# Tuning a nanobody against 50S ribosomal protein L7ae

Target, L7ae: MKEALNLLGLARRAGRLAAGRQAVRRNINRGKLLILAEDLSAREKERWHSEGKKYGFKVLEFSKKDELGRALGMRPVGILLLMDRGFARKMEVLLGEENLQKDSSR

Starting nanobody (both chains are numbered sequentially): QVQLQESGGGLVQAGGSLRLSCAASGSIFDILVVGWYRQAPGKEREFVAAILSAGRITYADSVKGRFTISRDNAKNTVYLQMNSLKPEDTAVYYCAVADFSSPSKRYWGQGTQVTVSS

Predicted starting complex, target first:
Amino acid sequence: MKEALNLLGLARRAGRLAAGRQAVRRNINRGKLLILAEDLSAREKERWHSEGKKYGFKVLEFSKKDELGRALGMRPVGILLLMDRGFARKMEVLLGEENLQKDSSR
Amino acid sequence: QVQLQESGGGLVQAGGSLRLSCAASGSIFDILVVGWYRQAPGKEREFVAAILSAGRITYADSVKGRFTISRDNAKNTVYLQMNSLKPEDTAVYYCAVADFSSPSKRYWGQGTQVTVSS
């Protein structure tokens, strides 16, 4: 969890992350992984999953608006787009490893 | 939702081998992680091996060098080859997946029993 948030902060500083609906829309053609905050409405999540299918990138649901905002040094934000394959793959690995570390009885 | 069905369990003598299969319904290529877990009687379920979406493979220390996880994309199937089996490997083995839409959750198969006799 903490490592994934730090990776997003690094991606933003490197100019490889679009944050917020408007920035994501402007950069949608360069997307490699879309990240949606878990506390977005179901309707908004559905719309963005459709965008991922349309443009051919995966859509990950992760964290909450407030936590994402803090990790990026900005206001609460619910929609992020990674525009670099390397950052996207590392994000996927970190979240997969976190899943493997969770309580196995669930 | 992906449905999982394990098979290949059974009784085997220590030192022997078994190959477990996990057949998936639906697309396993949109899966964040797919893996094998096991639960011995009276113990908590524990991680054994996994394949992440990028193809990265990881093993629990207790099985490294003895178990090999793999998948056959054409058959939508994940395998666990278990060699040099020990009595402490006796457990119900479960296949589990997490998808990108719910990365903190796991969806479980029904399990297959592996019993290793001394």

All structures and binding outcomes here are predicted by computer rather than measured.

## 1. What does A54Y+R56N do in CDR2?

The pair is expected to enhance affinity and becomes the working design. Where alanine only grazed target V93, Y54 lies against target R89 and E92 and hydrogen-bonds to E92. N56 gives up arginine's salt bridge with target E97, so the tyrosine's new contacts may outweigh that loss.

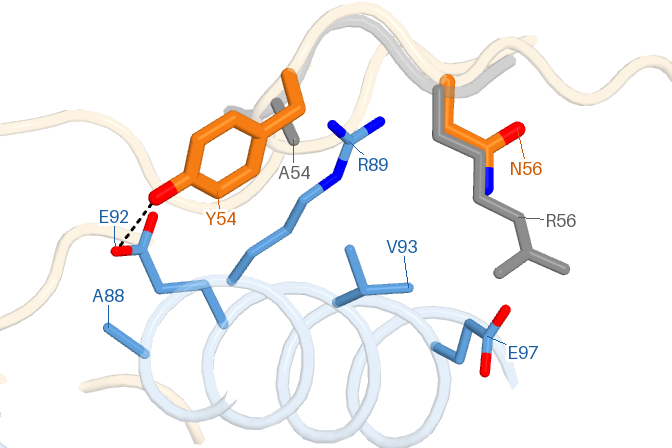
A54Y+R56N near target R89, E92, V93 and E97, with old side chains gray, new ones orange and target residues blue. Throughout, dashed lines are the polar contacts of just the one model drawn; the discussion ignores those that don't recur across predictions.

## 2. How does T58K+P103V+S104G fare across CDR2 and CDR3?

This candidate is predicted to be neutral, so the working design stays. Binder K58 adds a salt bridge with target E97, and G104 a backbone hydrogen bond to target K102. V103 keeps proline's contacts with target L60 and N99 while trading E61 for F62. The new bonds bring no evident net gain.

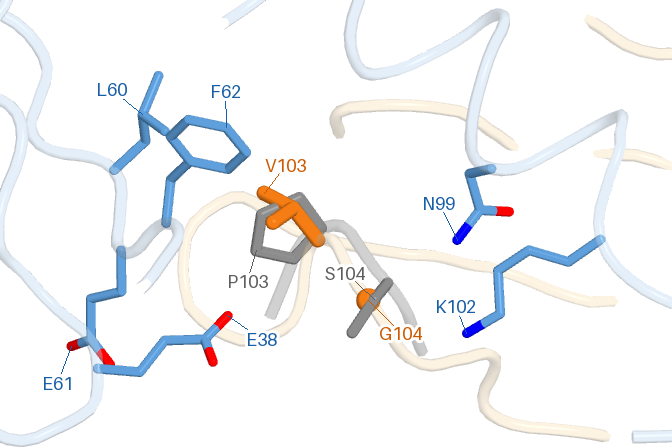
P103V and S104G with target L60, E61, F62, N99 and K102.

## 3. What about A98I+P103V in CDR3?

Binding is predicted to diminish sharply. Both new side chains press against target N99, but position 103 leaves target L60 and E61, and backbone hydrogen bonds from binder 103 and K105 to N99 disappear. Since the previous candidate tolerated P103V, the bulkier I98 may be displacing the loop.

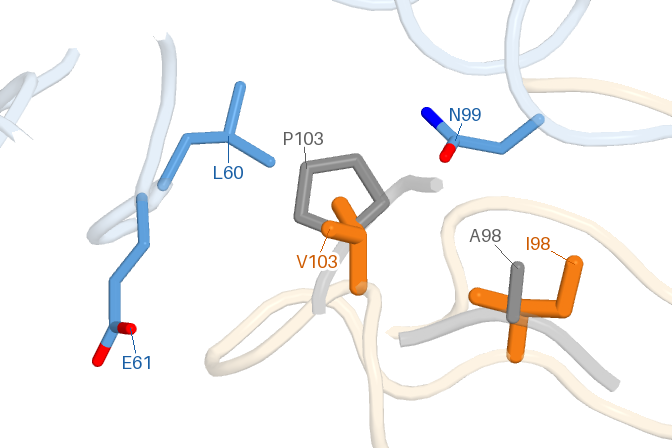
A98I+P103V beside target L60, E61 and N99.

## 4. What follows from F29H+S53R+F100N, one mutation per CDR?

The trio is predicted to be strongly deleterious, and no reliable bound structure emerges. F29 only brushed target H49, but S53 hydrogen-bonded to target E92, and F100 nestled among target L33, K58, V59, L60 and E92. Small, polar asparagine probably cannot fill that largely hydrophobic site.

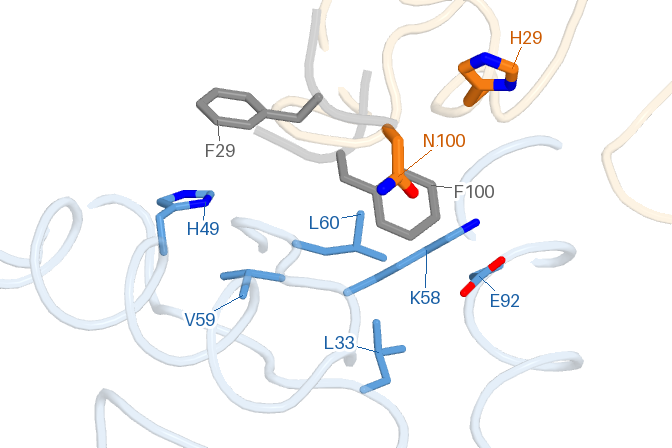
F29H and F100N with target L33, H49, K58, V59, L60 and E92.

## 5. How does L32G+N56Q+S101R change things?

Spanning all three CDRs, it is expected to reduce affinity greatly, leaving the pose uncertain. N56 and S101 made only glancing contacts, whereas L32 rested on target E92, L95 and G96. Glycine removes that helix packing, a plausible cause, though the longer Q56 and R101 could contribute.

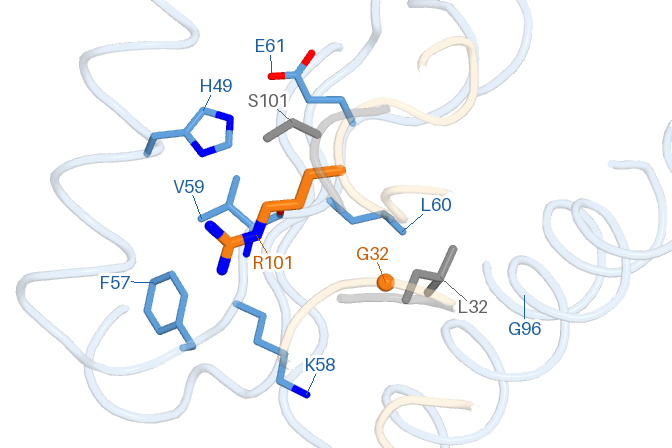
L32G and S101R overlaid on the earlier pose, near target H49, E61 and G96.

## 6. Where does L52Y+S101G+R106Y lead?

A large drop in binding is predicted, without a dependable pose. In CDR2, L52 covered target G96, E97 and L100. In CDR3, S101 touched little, but binder R106 hydrogen-bonded to the backbone of target N99, K102, D103 and R106. Tyrosine's single hydroxyl is unlikely to replace arginine's several donors.

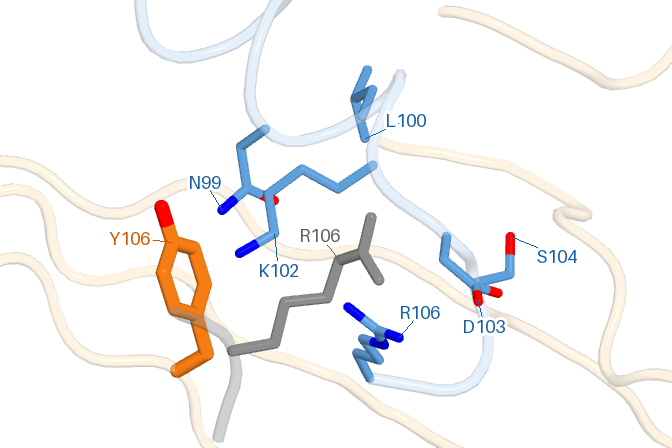
R106Y overlaid on the earlier pose, near target N99, K102 and D103.

## 7. And what of L32Y+Y54K+R106Y?

These mutations, one in each CDR, are predicted to be highly deleterious, and no convincing complex forms. Besides removing the same arginine, they put a bulky ring where L32 fitted the target helix and a positive charge beside target R89. Any of the three could be responsible.

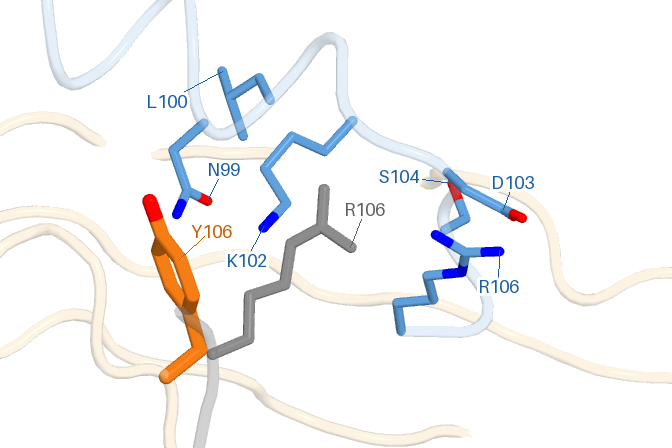
R106Y placed on the earlier pose, with target N99, L100, K102 and D103.

## 8. What does F29I+D30P+Y54V bring to CDR1 and CDR2?

It is predicted to boost binding substantially and becomes the working design. I29 makes no lasting target contact, while P30 still leans on target K58 and may stiffen CDR1. V54 keeps the packing on target R89 and E92, exchanging tyrosine's hydrogen bond to E92 for a backbone one to R89.

Elsewhere, binder N56 now hydrogen-bonds to target R89 and binder S101 to target E61, although L52 slips off target E97 and L100. The loops seem to settle differently, and no single mutation can take the credit.

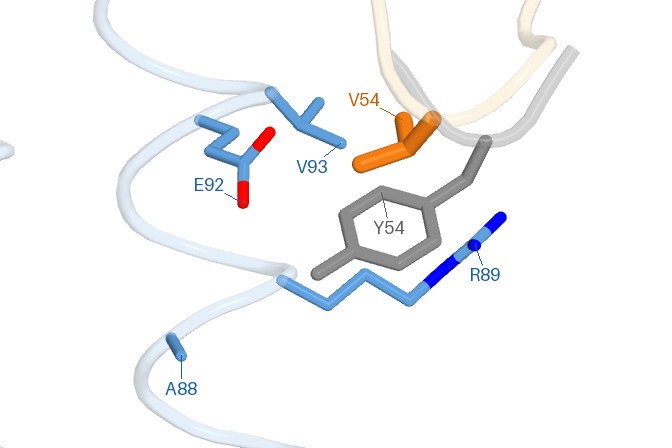
Y54V beside target A88, R89, E92 and V93.

## 9. How does CDR3 respond to S104D+K105V?

Affinity is expected to fall steeply, with no trustworthy pose. Binder S104 barely met the target, and K105 bonded to target N99 through backbone, which valine also has. The contacts therefore explain little, though the loop's shape or more negative charge may matter.

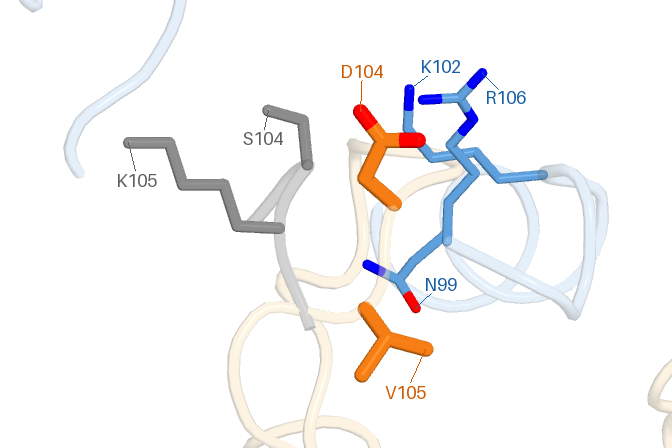
S104D+K105V overlaid on the earlier pose, near target N99, K102 and R106.

## 10. What happens with V54Y+S104G?

The combination is predicted to be severely deleterious, and the binder finds no clear placement. Both residues appeared earlier without evident harm. Perhaps tyrosine fits poorly at target R89 once CDR1 has changed, or glycine now loosens CDR3; the contacts do not settle it.

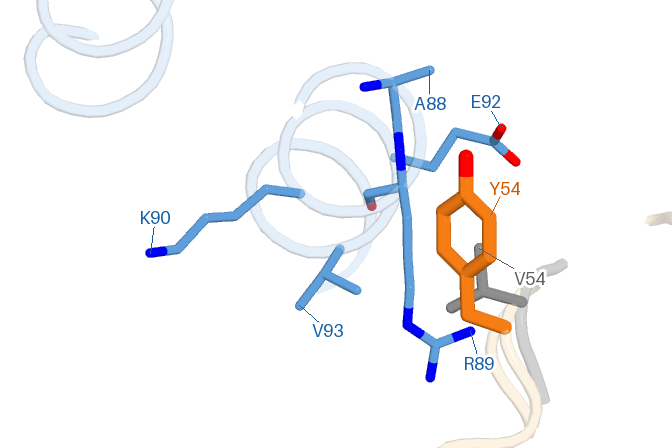
V54Y overlaid on the earlier pose, near target R89, E92 and V93.

## 11. What is the effect of S104N+R106Y in CDR3?

It is expected to reduce affinity markedly, again without a credible pose. Binder S104 contributed little, so the likelier cause is losing arginine's hydrogen bonds to target N99, K102 and D103. Every candidate with R106Y fares badly, although none carries it alone.

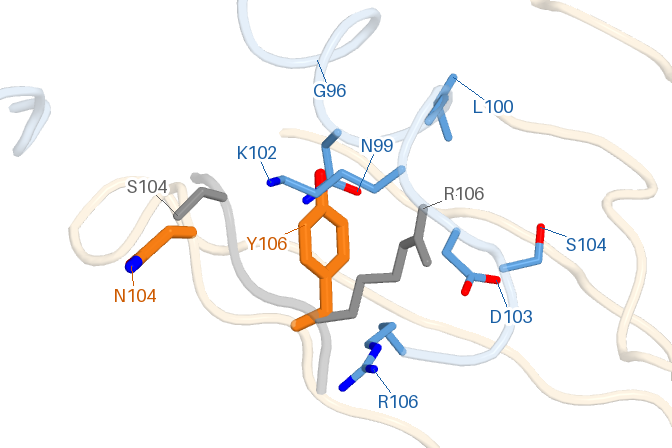
S104N+R106Y overlaid on the earlier pose, near target N99, K102 and D103.

## 12. How does V33I+V54I play out?

These CDR1 and CDR2 mutations are predicted to diminish binding greatly, leaving the complex unresolved. V33 fitted against target G96, N99 and L100, and V54 against target R89 and E92. Each gains just one carbon, suggesting that at least one site has little spare room.

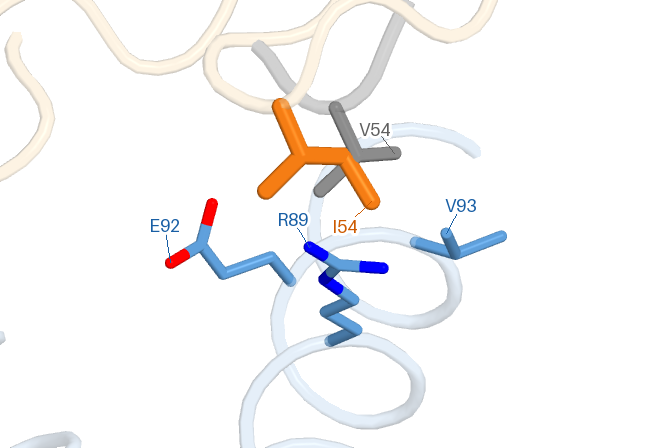
V54I with target R89, E92 and V93.

## 13. What does V33A+S53K do to the same loops?

A strongly deleterious effect is predicted. A33 scarcely reaches target L100 and lets go of G96 and N99. K53 loses serine's hydrogen bond to target E92 and forms no salt bridge despite its opposite charge. Binder P30 and N56 also lose contacts, suggesting a wider loosening.

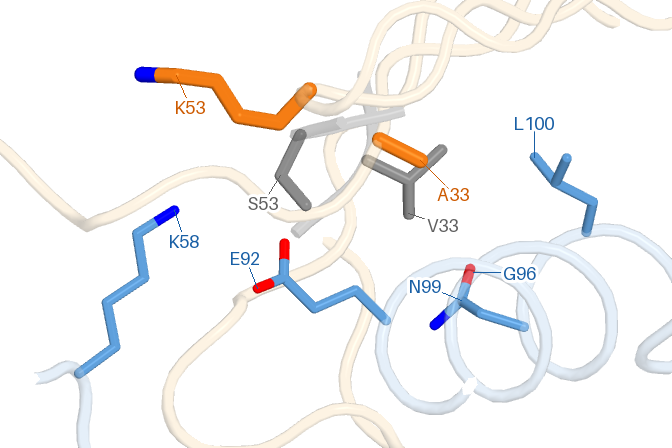
V33A+S53K with target K58, E92, G96, N99 and L100.

## 14. Where does N56Y+F100G+P103F leave the design?

Predicted binding diminishes drastically, and no pose is well supported. In CDR2, Y56 replaces a hydrogen-bond partner of target R89. In CDR3, glycine removes the ring at position 100, while phenylalanine may crowd the spot where P103 met target L60 and L95.

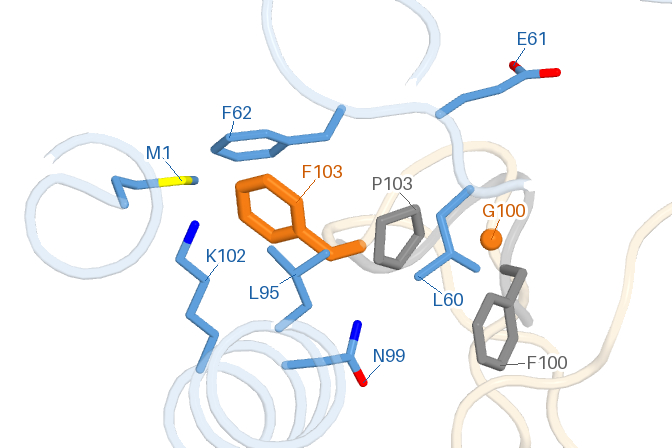
F100G and P103F near target L60, E61, L95 and N99.

## 15. How does CDR2 take V54Y+N56Q?

The pair is expected to reduce affinity heavily and yields no firm pose. V54 and N56 both hydrogen-bonded to target R89, and larger side chains may upset that arrangement. Tyrosine looked useful earlier, so its value may depend on the surrounding sequence.

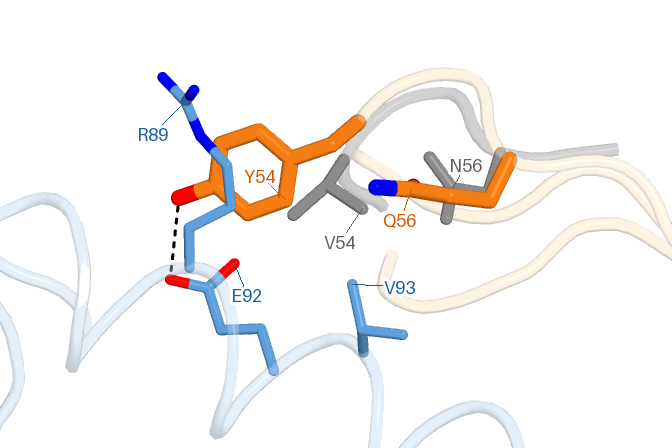
V54Y+N56Q beside target R89, E92 and V93.

## 16. What comes of N56Y+F100Q?

This candidate is predicted to be very deleterious, with its placement left in doubt. Y56 again replaces the asparagine bonded to target R89. Glutamine could keep F100's backbone hydrogen bond with target E61, but probably not the ring's broad packing on target L33, V59 and L60.

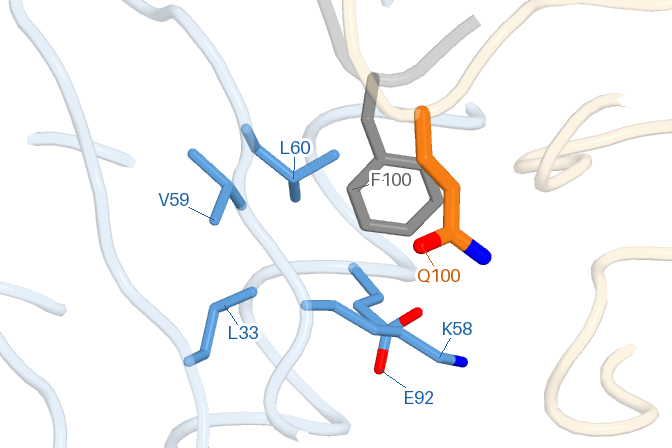
F100Q among target L33, K58, V59, L60 and E92.

## 17. What does F100Y+S104K do in CDR3?

The prediction is neutral, and the working design stays. Y100 retains most of phenylalanine's contacts, losing target L33 but hydrogen-bonding to target E92, while binder S53 loses its own bond to E92. Binder K104 adds a salt bridge with target E38. Keeping an aromatic ring seems to preserve the fit.

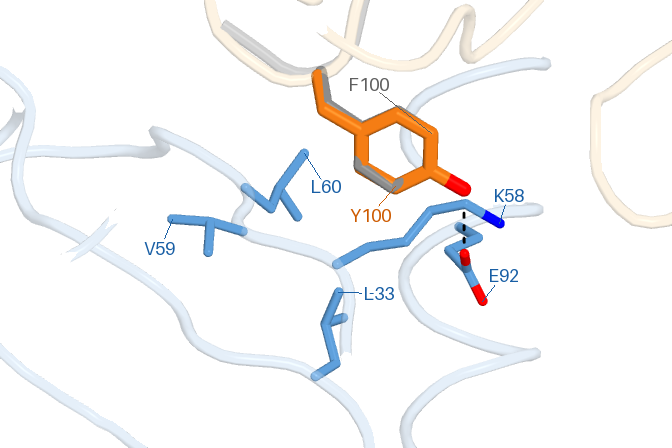
F100Y among target L33, K58, V59, L60 and E92.

## What the predictions favor

The best design is candidate 8, which differs from the start by F29I+D30P+A54V+R56N and is predicted to bind far more strongly.

Its sequence: QVQLQESGGGLVQAGGSLRLSCAASGSIIPILVVGWYRQAPGKEREFVAAILSVGNITYADSVKGRFTISRDNAKNTVYLQMNSLKPEDTAVYYCAVADFSSPSKRYWGQGTQVTVSS

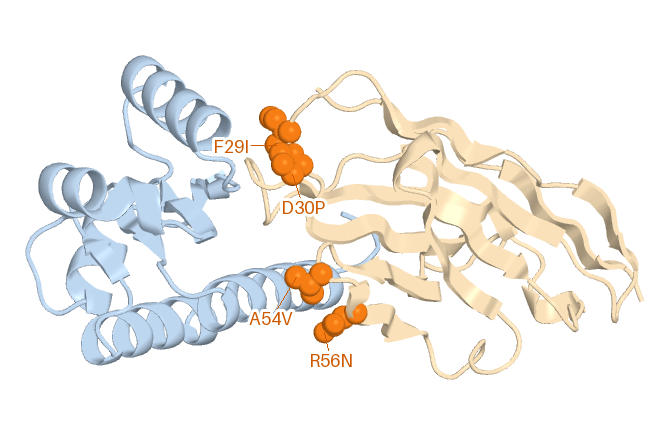
The final complex, with the target pale blue, the binder pale orange and changed side chains as orange spheres.

The predictions favor an aromatic ring at binder position 100, lying on target K58 to L60 while its backbone pairs with E61. Along the target helix from R89 to L100, they favor closely fitting aliphatic residues (binder L32, V33, L52 and V54) and short polar ones (binder S53 and N56) that hydrogen-bond to E92 and R89. Binder P30 rests on target K58, and binder R106 supplies hydrogen-bond donors to the backbone of target N99, K102 and D103.

Because mutations always come in groups, these individual roles are inferences. They argue against removing the ring at 100, replacing the arginine at 106, resizing the residues on the helix, or crowding CDR3 near target N99. Candidates that add salt bridges to target E97 or E38 show no predicted gain, so close packing and backbone hydrogen bonds appear to matter more than extra charge.